Mutational analysis of a nanobody designed against a DUF4258 domain-containing protein

The starting design is a 122-residue nanobody (VHH) with no reliably predicted position on its target, a DUF4258 domain-containing protein from unclassified Armatimonadota. All structures and effects on binding are computed, and none is measured.

Target sequence: MAQAPGGFPLIQELVRQRKYYWSNHVGQQVDAGEFDETDLEACIRSGSVKKTERDRLGNSVGNKVYVIVGRDAKGRRFYTAGKILRSNGHQYFFITAHQAR

Starting nanobody: QVQLVETGGGLVQAGGSLRLSCAASGNISLILSMGWYRQAPGKQRELVAAIFIGGYIYYADSVQGRFTISRDNAKNAVYLQMNSLTPEDTAVYFCNAQIARGSSPGYSKNYWGQGTQVTVSS

This is the structural model for those sequences.
Amino acid sequence: MAQAPGGFPLIQELVRQRKYYWSNHVGQQVDAGEFDETDLEACIRSGSVKKTERDRLGNSVGNKVYVIVGRDAKGRRFYTAGKILRSNGHQYFFITAHQAR
Amino acid sequence: QVQLVETGGGLVQAGGSLRLSCAASGNISLILSMGWYRQAPGKQRELVAAIFIGGYIYYADSVQGRFTISRDNAKNAVYLQMNSLTPEDTAVYFCNAQIARGSSPGYSKNYWGQGTQVTVSS
Repeated sequence: MAQAPGGFPLIQELVRQRKYYWSNHVGQQVDAGEFDETDLEACIRSGSVKKTERDRLGNSVGNKVYVIVGRDAKGRRFYTAGKILRSNGHQYFFITAHQAR
Repeated sequence: QVQLVETGGGLVQAGGSLRLSCAASGNISLILSMGWYRQAPGKQRELVAAIFIGGYIYYADSVQGRFTISRDNAKNAVYLQMNSLTPEDTAVYFCNAQIARGSSPGYSKNYWGQGTQVTVSS
């Protein structure tokens, strides 16, 4: 019925379906207790795209990086950068994340 | 089926420089990140620098401005130029690659090199 969503709507759907994973840096932050997956999910659910950036290494496929700002599960401003990875059904990859001030 | 080979470690005097190299080989589909961790005796392994898919670069605060990470996509290689070294940089440095594992949600694998010793003397 509807076309597959692109951009932010696709990111929101992928994250809702838990079709995402994260960089080793984000994983280190989660292991240290700086935030967890509920904070990442809250940011994507309620946030907005503040900007998109070209892949700085010139890689061709899926070449946008999305800067999405929203609020974590405790309502604090939260910053993420991530990329849609092409695969069957697409997946979202969180590159960086932190509380924003 | 993926191998990481590090080179470039050694002994250097404080203030000196070293360049680490790491090349990935084998059956590689999509590299999500490549980078360097280090581990000093009695301490936890820590992330030093990484290049992520999309071109984002991370540096630990302790190395910001002194270390530069770069990548050669044609060779699946990553390099760490380490300048202004101090004794606190003494550690075993490990190359790491995070590689996507098919289309299954949330799956990736981490691959590690054997490590190369960096020793900085005063």

Numbering is sequential along each chain. Mutations are always in the nanobody, and target residues are identified as such. Each mutant is built on and compared with the incumbent, the best design up to that point.

(1) L32F in CDR1, I53V and Y56N in CDR2, and Q98R in CDR3 replace residues with no assignable contacts. Relative to the starting design, they weaken the predicted association. The mutant also lacks a settled position, so no contact explains the loss.

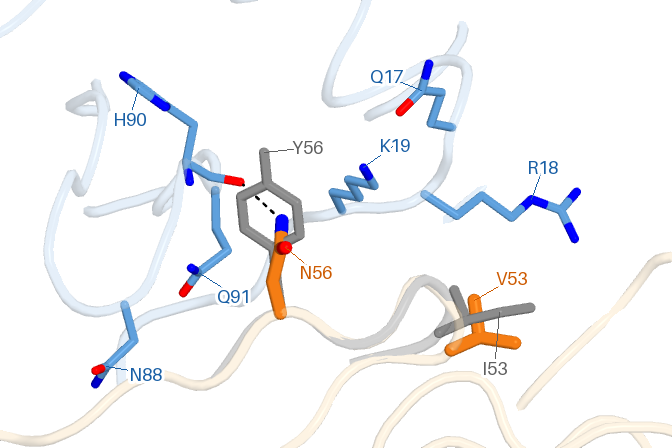
Y56N and I53V near target Gln17, Arg18, Lys19 and Gln91, with the old binder superposed on the new pose, old side chains gray, new ones orange and target residues blue. Dashes in these pictures mark polar contacts in a single prediction; the discussion ignores those that don't recur across predictions.

(2) N110I replaces a polar CDR3 residue, whose partners are likewise undefined, with a hydrophobic one. It appears detrimental to predicted binding. The placement remains uncertain and offers no explanation.

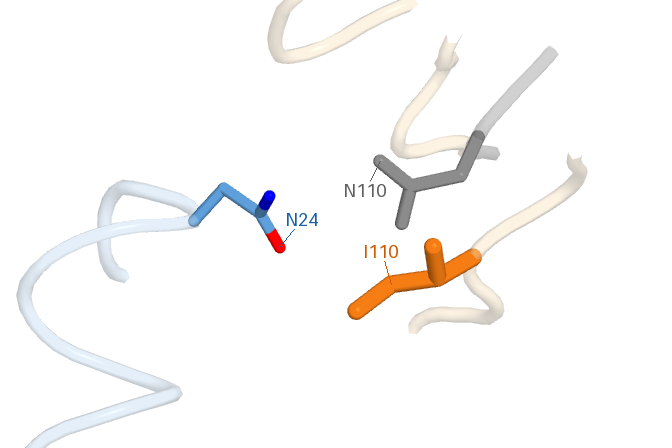
N110I beside target Asn24.

(3) A100P, Y107R and S108G alter CDR3 in the still unplaced starting design. The change helps predicted binding, and this mutant becomes the incumbent. A defined pose emerges, with Arg107 lying against target Trp22 and Gly27, hydrogen-bonding to the latter's backbone and forming a salt bridge with target Asp31. Pro100 and Gly108 only graze the target but may reshape the loop. Their individual contributions cannot be separated.

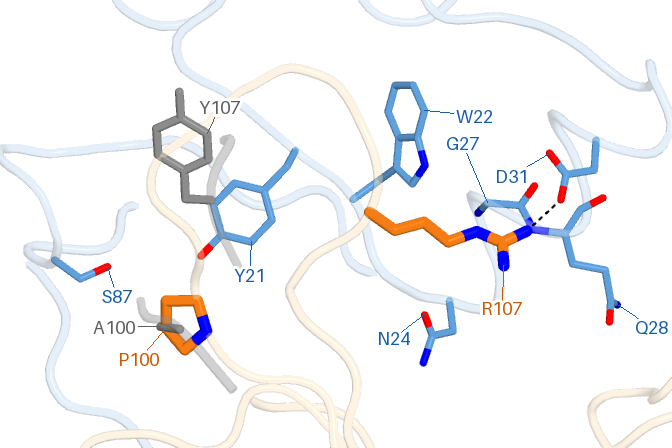
Y107R and A100P with target Tyr21, Trp22, Gly27 and Asp31, the old binder superposed on the new pose.

(4) I53F enlarges a CDR2 residue that rests against target Lys83, Phe93 and Ile95. Relative to the incumbent, it greatly weakens the predicted association. No reliable pose remains, suggesting that the ring fits this patch less well than the branched aliphatic side chain.

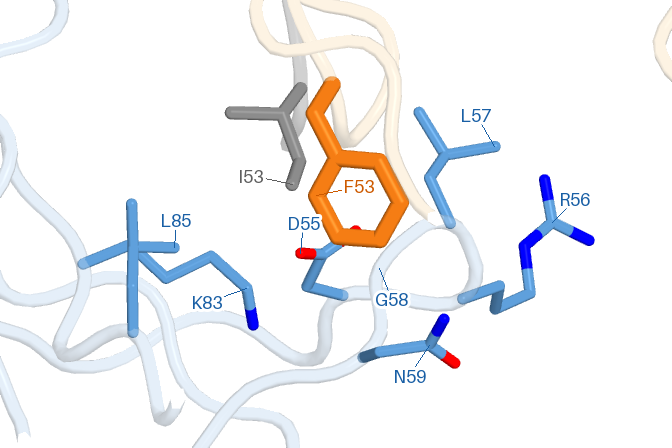
I53F superposed on the earlier pose, near target Asp55, Leu57, Lys83 and Leu85.

(5) G54E replaces a CDR2 glycine whose backbone hydrogen-bonds to target Asp55. It appears highly detrimental to predicted binding, and the placement becomes uncertain. A carboxylate could repel that aspartate, or any side chain here could disturb the loop.

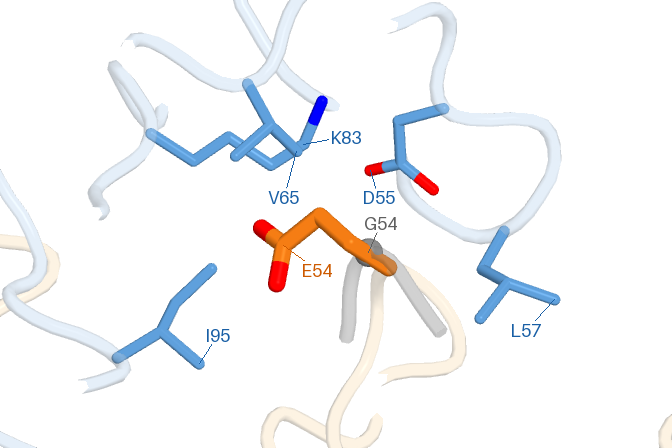
G54E superposed on the earlier pose, near target Asp55, Leu57 and Lys83.

(6) Q98E alters a CDR3 glutamine that hydrogen-bonds to the backbone of target Trp22 and Asn24 and contacts target Ser23 and Phe93. The change helps predicted binding and is carried forward. Glu98 lies against target Ser23 and Asn24 and retains the bond to the latter's backbone, while Arg107 loses its packing on target Trp22. These contacts do not readily explain the gain.

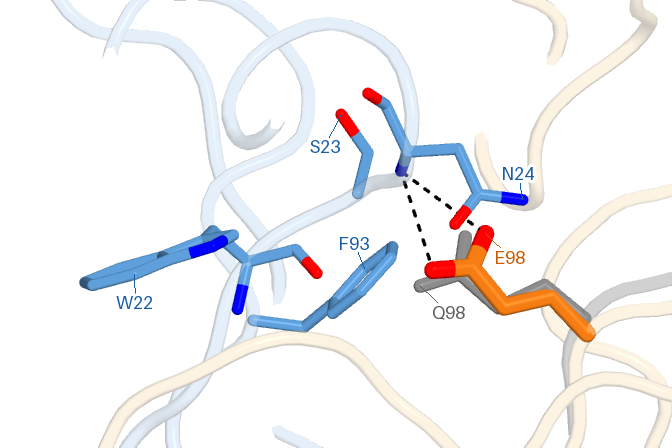
Q98E with target Trp22, Ser23, Asn24 and Phe93.

(7) S33N, Y56F and G106A are combined. Ser33 grazes target Asn24, Tyr56 hydrogen-bonds to target Glu53 and covers target Val65, Ala81, Ile95 and Thr96, and Gly106 makes a backbone-to-backbone bond with target Trp22. The set sharply weakens the predicted association, leaving no defined pose. Loss of the tyrosine hydroxyl or crowding of the backbone pairing could contribute, but neither is isolated.

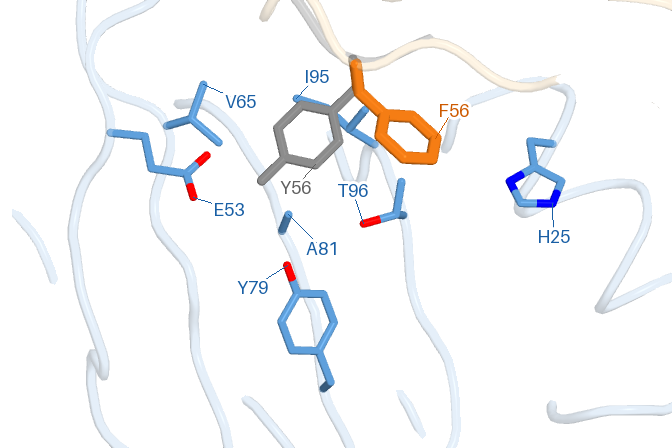
Y56F superposed on the earlier pose, near target Glu53, Val65, Ile95 and Thr96.

(8) G54A, P100A and R107N affect, respectively, the backbone bond to target Asp55, a light contact with target Tyr21, and the interactions with target Gly27 and Asp31. Together they appear strongly detrimental to predicted binding, and the model finds no dependable placement. Asn107 cannot form the salt bridge, although either accompanying mutation could also be responsible.

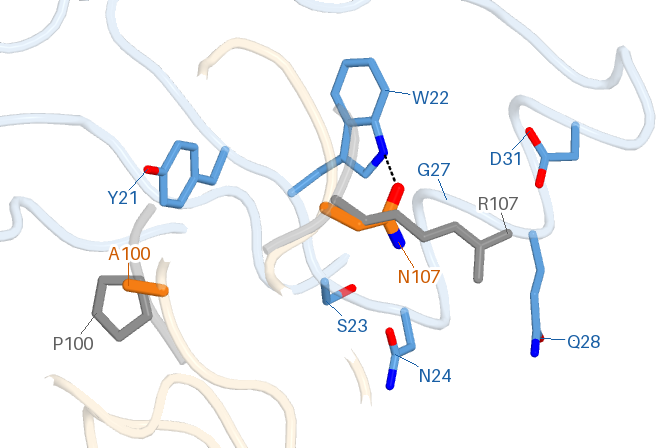
R107N and P100A with target Tyr21, Gly27, Gln28 and Asp31.

(9) S103G removes a CDR3 side chain that only brushes target Tyr20 and Gln91. The change helps predicted binding and enters the incumbent. Gly103 itself makes only light contacts, but Arg101 gains packing and a backbone hydrogen bond with target Tyr21, and Ser104 pairs with the backbone of target Tyr20. Glycine probably lets the loop settle along this target strand.

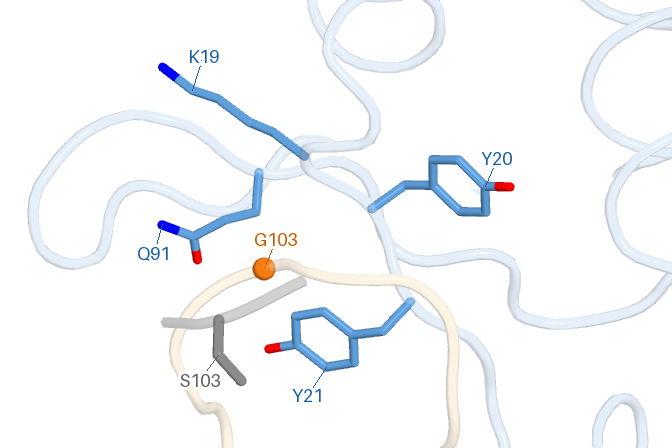
S103G with target Lys19, Tyr20, Tyr21 and Gln91, the old binder superposed on the new pose.

(10) S33G, F52Y, S104G and R107Y are introduced together. Ser33 has no stable partner, Phe52 rests on target Ser23, His25 and Ile95, Ser104 bonds to the backbone of target Tyr20, and Arg107 engages target Gly27 and Asp31. The set strengthens the predicted association, and all four are retained.

Tyr52 keeps the packing and adds a hydrogen bond to the backbone of target His25. The restored Tyr107 lies along the target helix at Asn24, Gly27 and Asp31, hydrogen-bonding to target Asp31 and to the backbone of target Gly27 and Gln28. Glu98 gains a further bond to target Asn24, whereas Gly104 loses the backbone pairing and Gly33 remains without a partner. The tyrosines plausibly help by combining packing with polar bonds, but neither is tested alone.

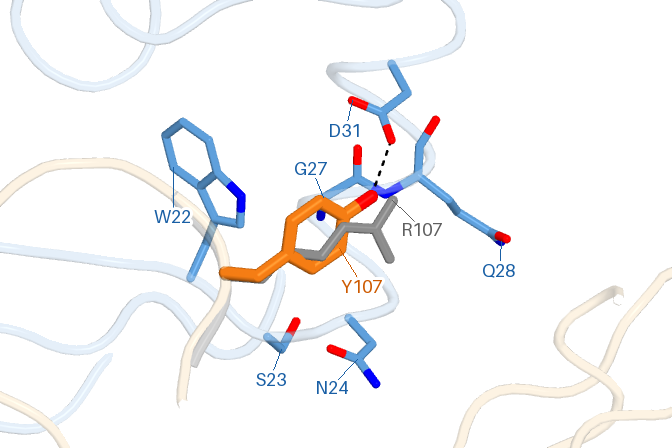
R107Y with target Asn24, Gly27, Gln28 and Asp31.

(11) Y56H replaces a ring that now rests on target Ile95 and Thr96. It appears inconsequential for predicted binding and is not adopted. His56 preserves that packing and hydrogen-bonds to target Glu53, while the Gly103 backbone bonds to target Gln91. Either polar ring seems adequate here.

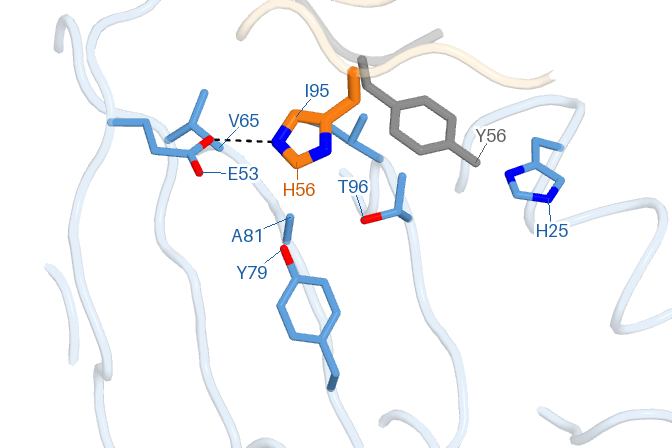
Y56H with target Glu53, Ile95 and Thr96.

(12) E98N shortens and neutralizes the residue that contacts target Ser23 and bonds to both the backbone and side chain of target Asn24. The change severely hurts predicted binding. Asn98 only skims target Asn24 and Phe93, and small gains elsewhere in CDR3 do not compensate. Since neutral glutamine also reached the backbone of target Asn24, length probably matters in addition to charge.

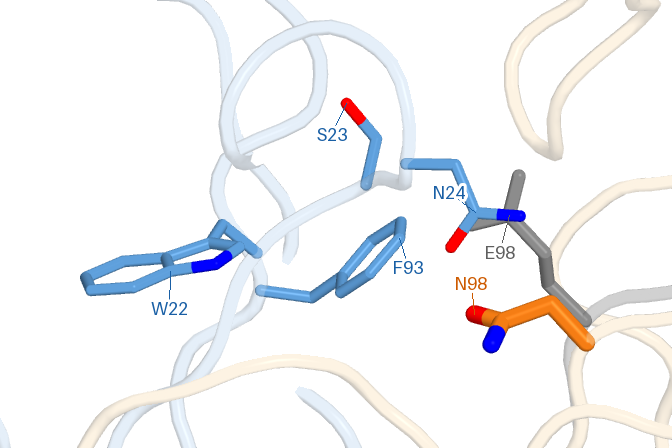
E98N with target Ser23, Asn24 and Phe93.

(13) P105Y replaces a CDR3 proline nestled against target Arg18, Tyr20, Trp22 and Glu37. Relative to the incumbent, it weakens the predicted association. Tyr105 keeps these neighbors and hydrogen-bonds to target Arg18 and Glu37, and nearby CDR3 residues gain contacts. However, Leu32, Tyr52 and Ile53 lose packing on target Tyr21, His25 and Ile95, respectively. The larger residue may improve its local fit at the expense of the other loops.

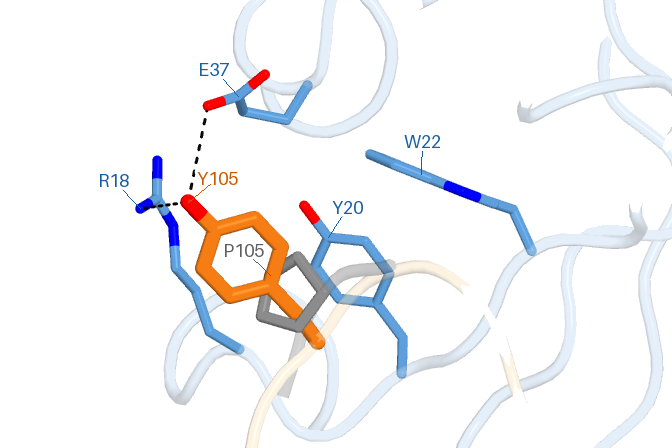
P105Y with target Arg18, Tyr20, Trp22 and Glu37.

(14) Y58F removes the hydroxyl from a CDR2 residue that rests on target His25 and hydrogen-bonds to target Gln28. It appears inconsequential for predicted binding, and Tyr58 stays. Phe58 contacts target His25 and Thr96, while Leu47 and Tyr52 lose packing on that histidine and Tyr52 gains target Phe93. The hydrogen bond seems dispensable, perhaps offset by this repacking.

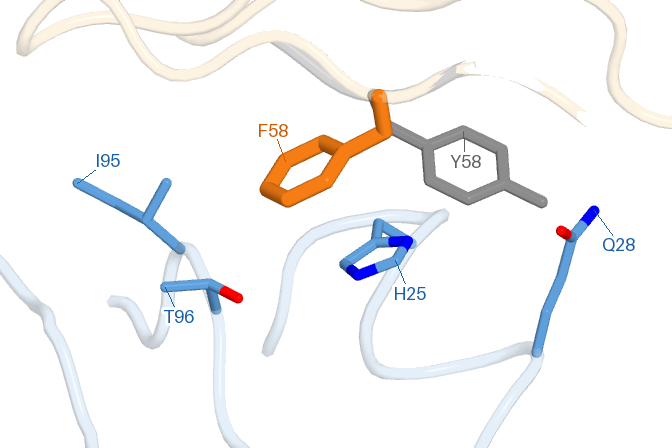
Y58F with target His25, Gln28 and Thr96.

(15) G55A adds a methyl group to a CDR2 residue that grazes target Leu57. The change is neutral for predicted binding and is not kept. Ala55 has no persistent partner, consistent with a peripheral position.

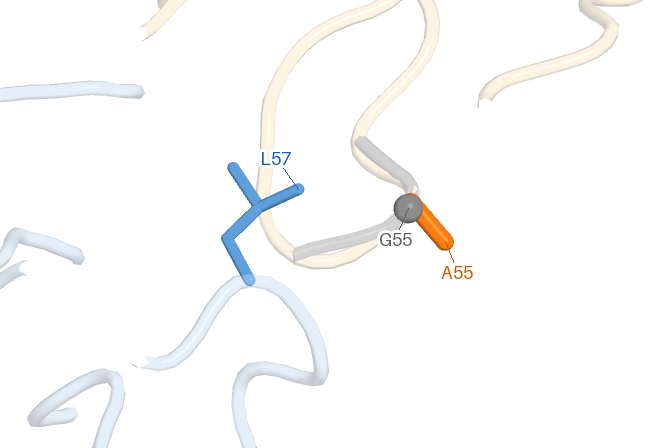
G55A beside target Leu57.

(16) Y52F, Y56D, G103F and G108A are combined. Tyr52 packs around target His25 and bonds to its backbone, Tyr56 covers target Ile95 and Thr96, and both glycines touch the target lightly. The set greatly weakens the predicted association. Phe52 keeps its packing without the hydrogen bond, Asp56 retains only target Ile95, Phe103 makes glancing contacts, and Ala108 makes no stable ones. Lost CDR2 interactions and reduced CDR3 flexibility may both contribute.

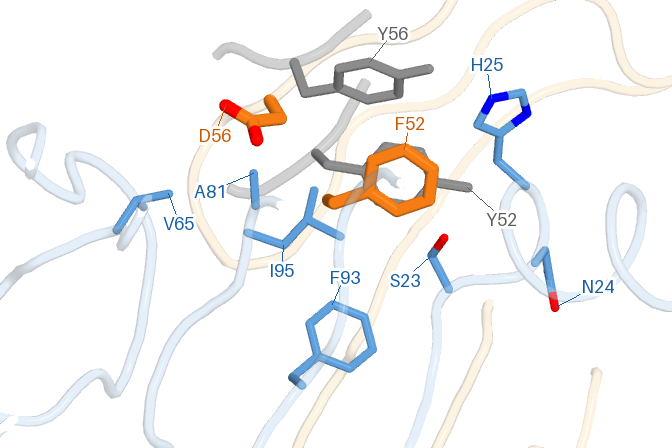
Y52F and Y56D with target Ser23, His25, Phe93 and Ile95.

(17) L30N, Y52N, Y56Q and G103Y replace a CDR1 leucine that brushes target Asn59 and Leu85, the two tyrosines flanking target Ile95, and the glycine near target Tyr20. They appear highly detrimental to predicted binding. The nanobody shifts, and Asn52 packs only on target Phe93. Asn30, Gln56 and Tyr103 all form new hydrogen bonds, but framework residues Tyr37 and Leu47 lose their interactions with target Asn24 and His25, respectively. Scattered polar bonds seem a poor substitute for the aromatic packing, although no mutation is isolated.

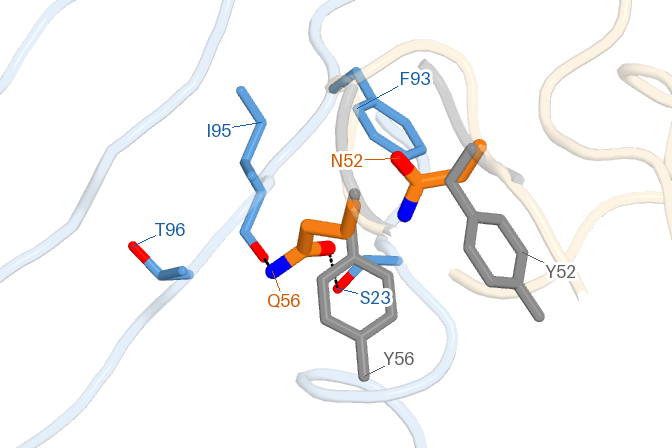
Y56Q and Y52N with target Ser23, Phe93, Ile95 and Thr96, the old binder superposed on the new pose.

(18) I53F is tested on the present incumbent, where Ile53 still rests on target Lys83, Phe93 and Ile95. The change hurts predicted binding, though less than in mutant 4. A pose survives, with Phe53 against target Asp55, Asn63, Val65 and Lys83, and neighboring contacts rearrange. The ring leaves target Phe93 and Ile95, again suggesting a poor fit to that hydrophobic patch.

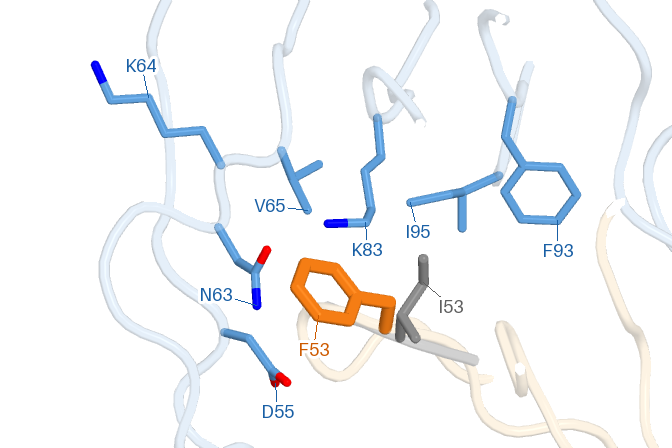
I53F with target Asp55, Val65, Lys83, Phe93 and Ile95.

(19) Y52N, Y56Q, G103Q and Y107H replace the tyrosines around target Ile95, the glycine near target Tyr20, and the tyrosine bonded to target Gly27, Gln28 and Asp31. They greatly weaken the predicted association, and no reliable pose remains. Losing three packed tyrosines at once is a plausible cause, but their separate effects are unknown.

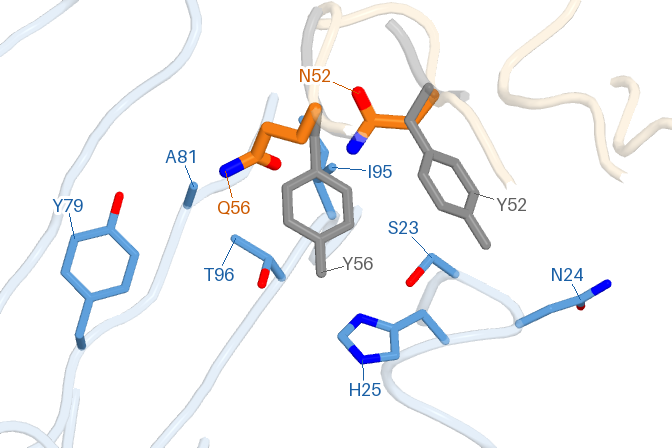
Y56Q and Y52N superposed on the earlier pose, near target Ser23, His25, Ile95 and Thr96.

Mutant 10 is the best design overall, with a well-defined modelled interface and far better predicted binding than the start. It carries S33G, F52Y, Q98E, A100P, S103G, S104G and S108G, with position 107 returned to tyrosine.

Final nanobody: QVQLVETGGGLVQAGGSLRLSCAASGNISLILGMGWYRQAPGKQRELVAAIYIGGYIYYADSVQGRFTISRDNAKNAVYLQMNSLTPEDTAVYFCNAEIPRGGGPGYGKNYWGQGTQVTVSS

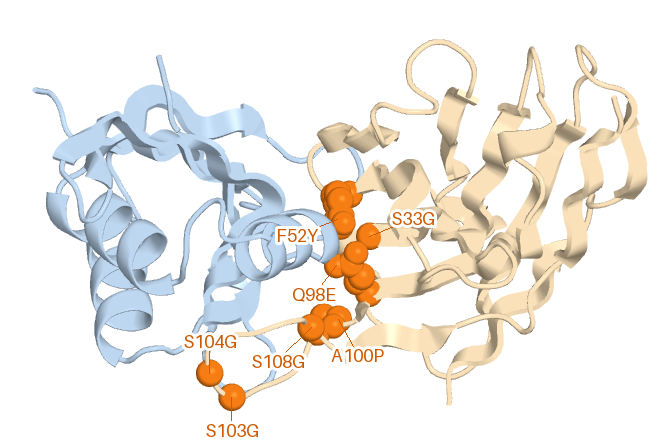
The final complex, with the target pale blue, the binder pale orange and side chains that differ from the start shown as orange spheres.

The predictions favor a binder that follows the target strand from Tyr20 to Trp22 and surrounds the start of the adjacent helix. Target Asn24 is a polar hub, hydrogen-bonded by binder Tyr37, Asn96, Glu98 and Asn110, and glutamate is the preferred residue among those tried at 98. In CDR3, the models favor glycine at 103, compact proline at 105 and backbone bonds from Arg101 and Gly106. Position 107 suits a large side chain able to pack on the helix and donate a hydrogen bond to target Asp31.

The target's hydrophobic surface at Leu85, Phe93 and Ile95 is covered by binder Leu32 and CDR2. Here the predictions favor branched aliphatic Ile53, Gly54 beside target Asp55, and rings at 52 and 56, though the evidence for Tyr52 comes only from combined mutations. Alanine at 55, histidine at 56 and phenylalanine at 58 are tolerated. The predictions argue against extra bulk at 53 or 105, an acid at 54, a shorter side chain at 98, and trading aromatic packing for isolated hydrogen bonds.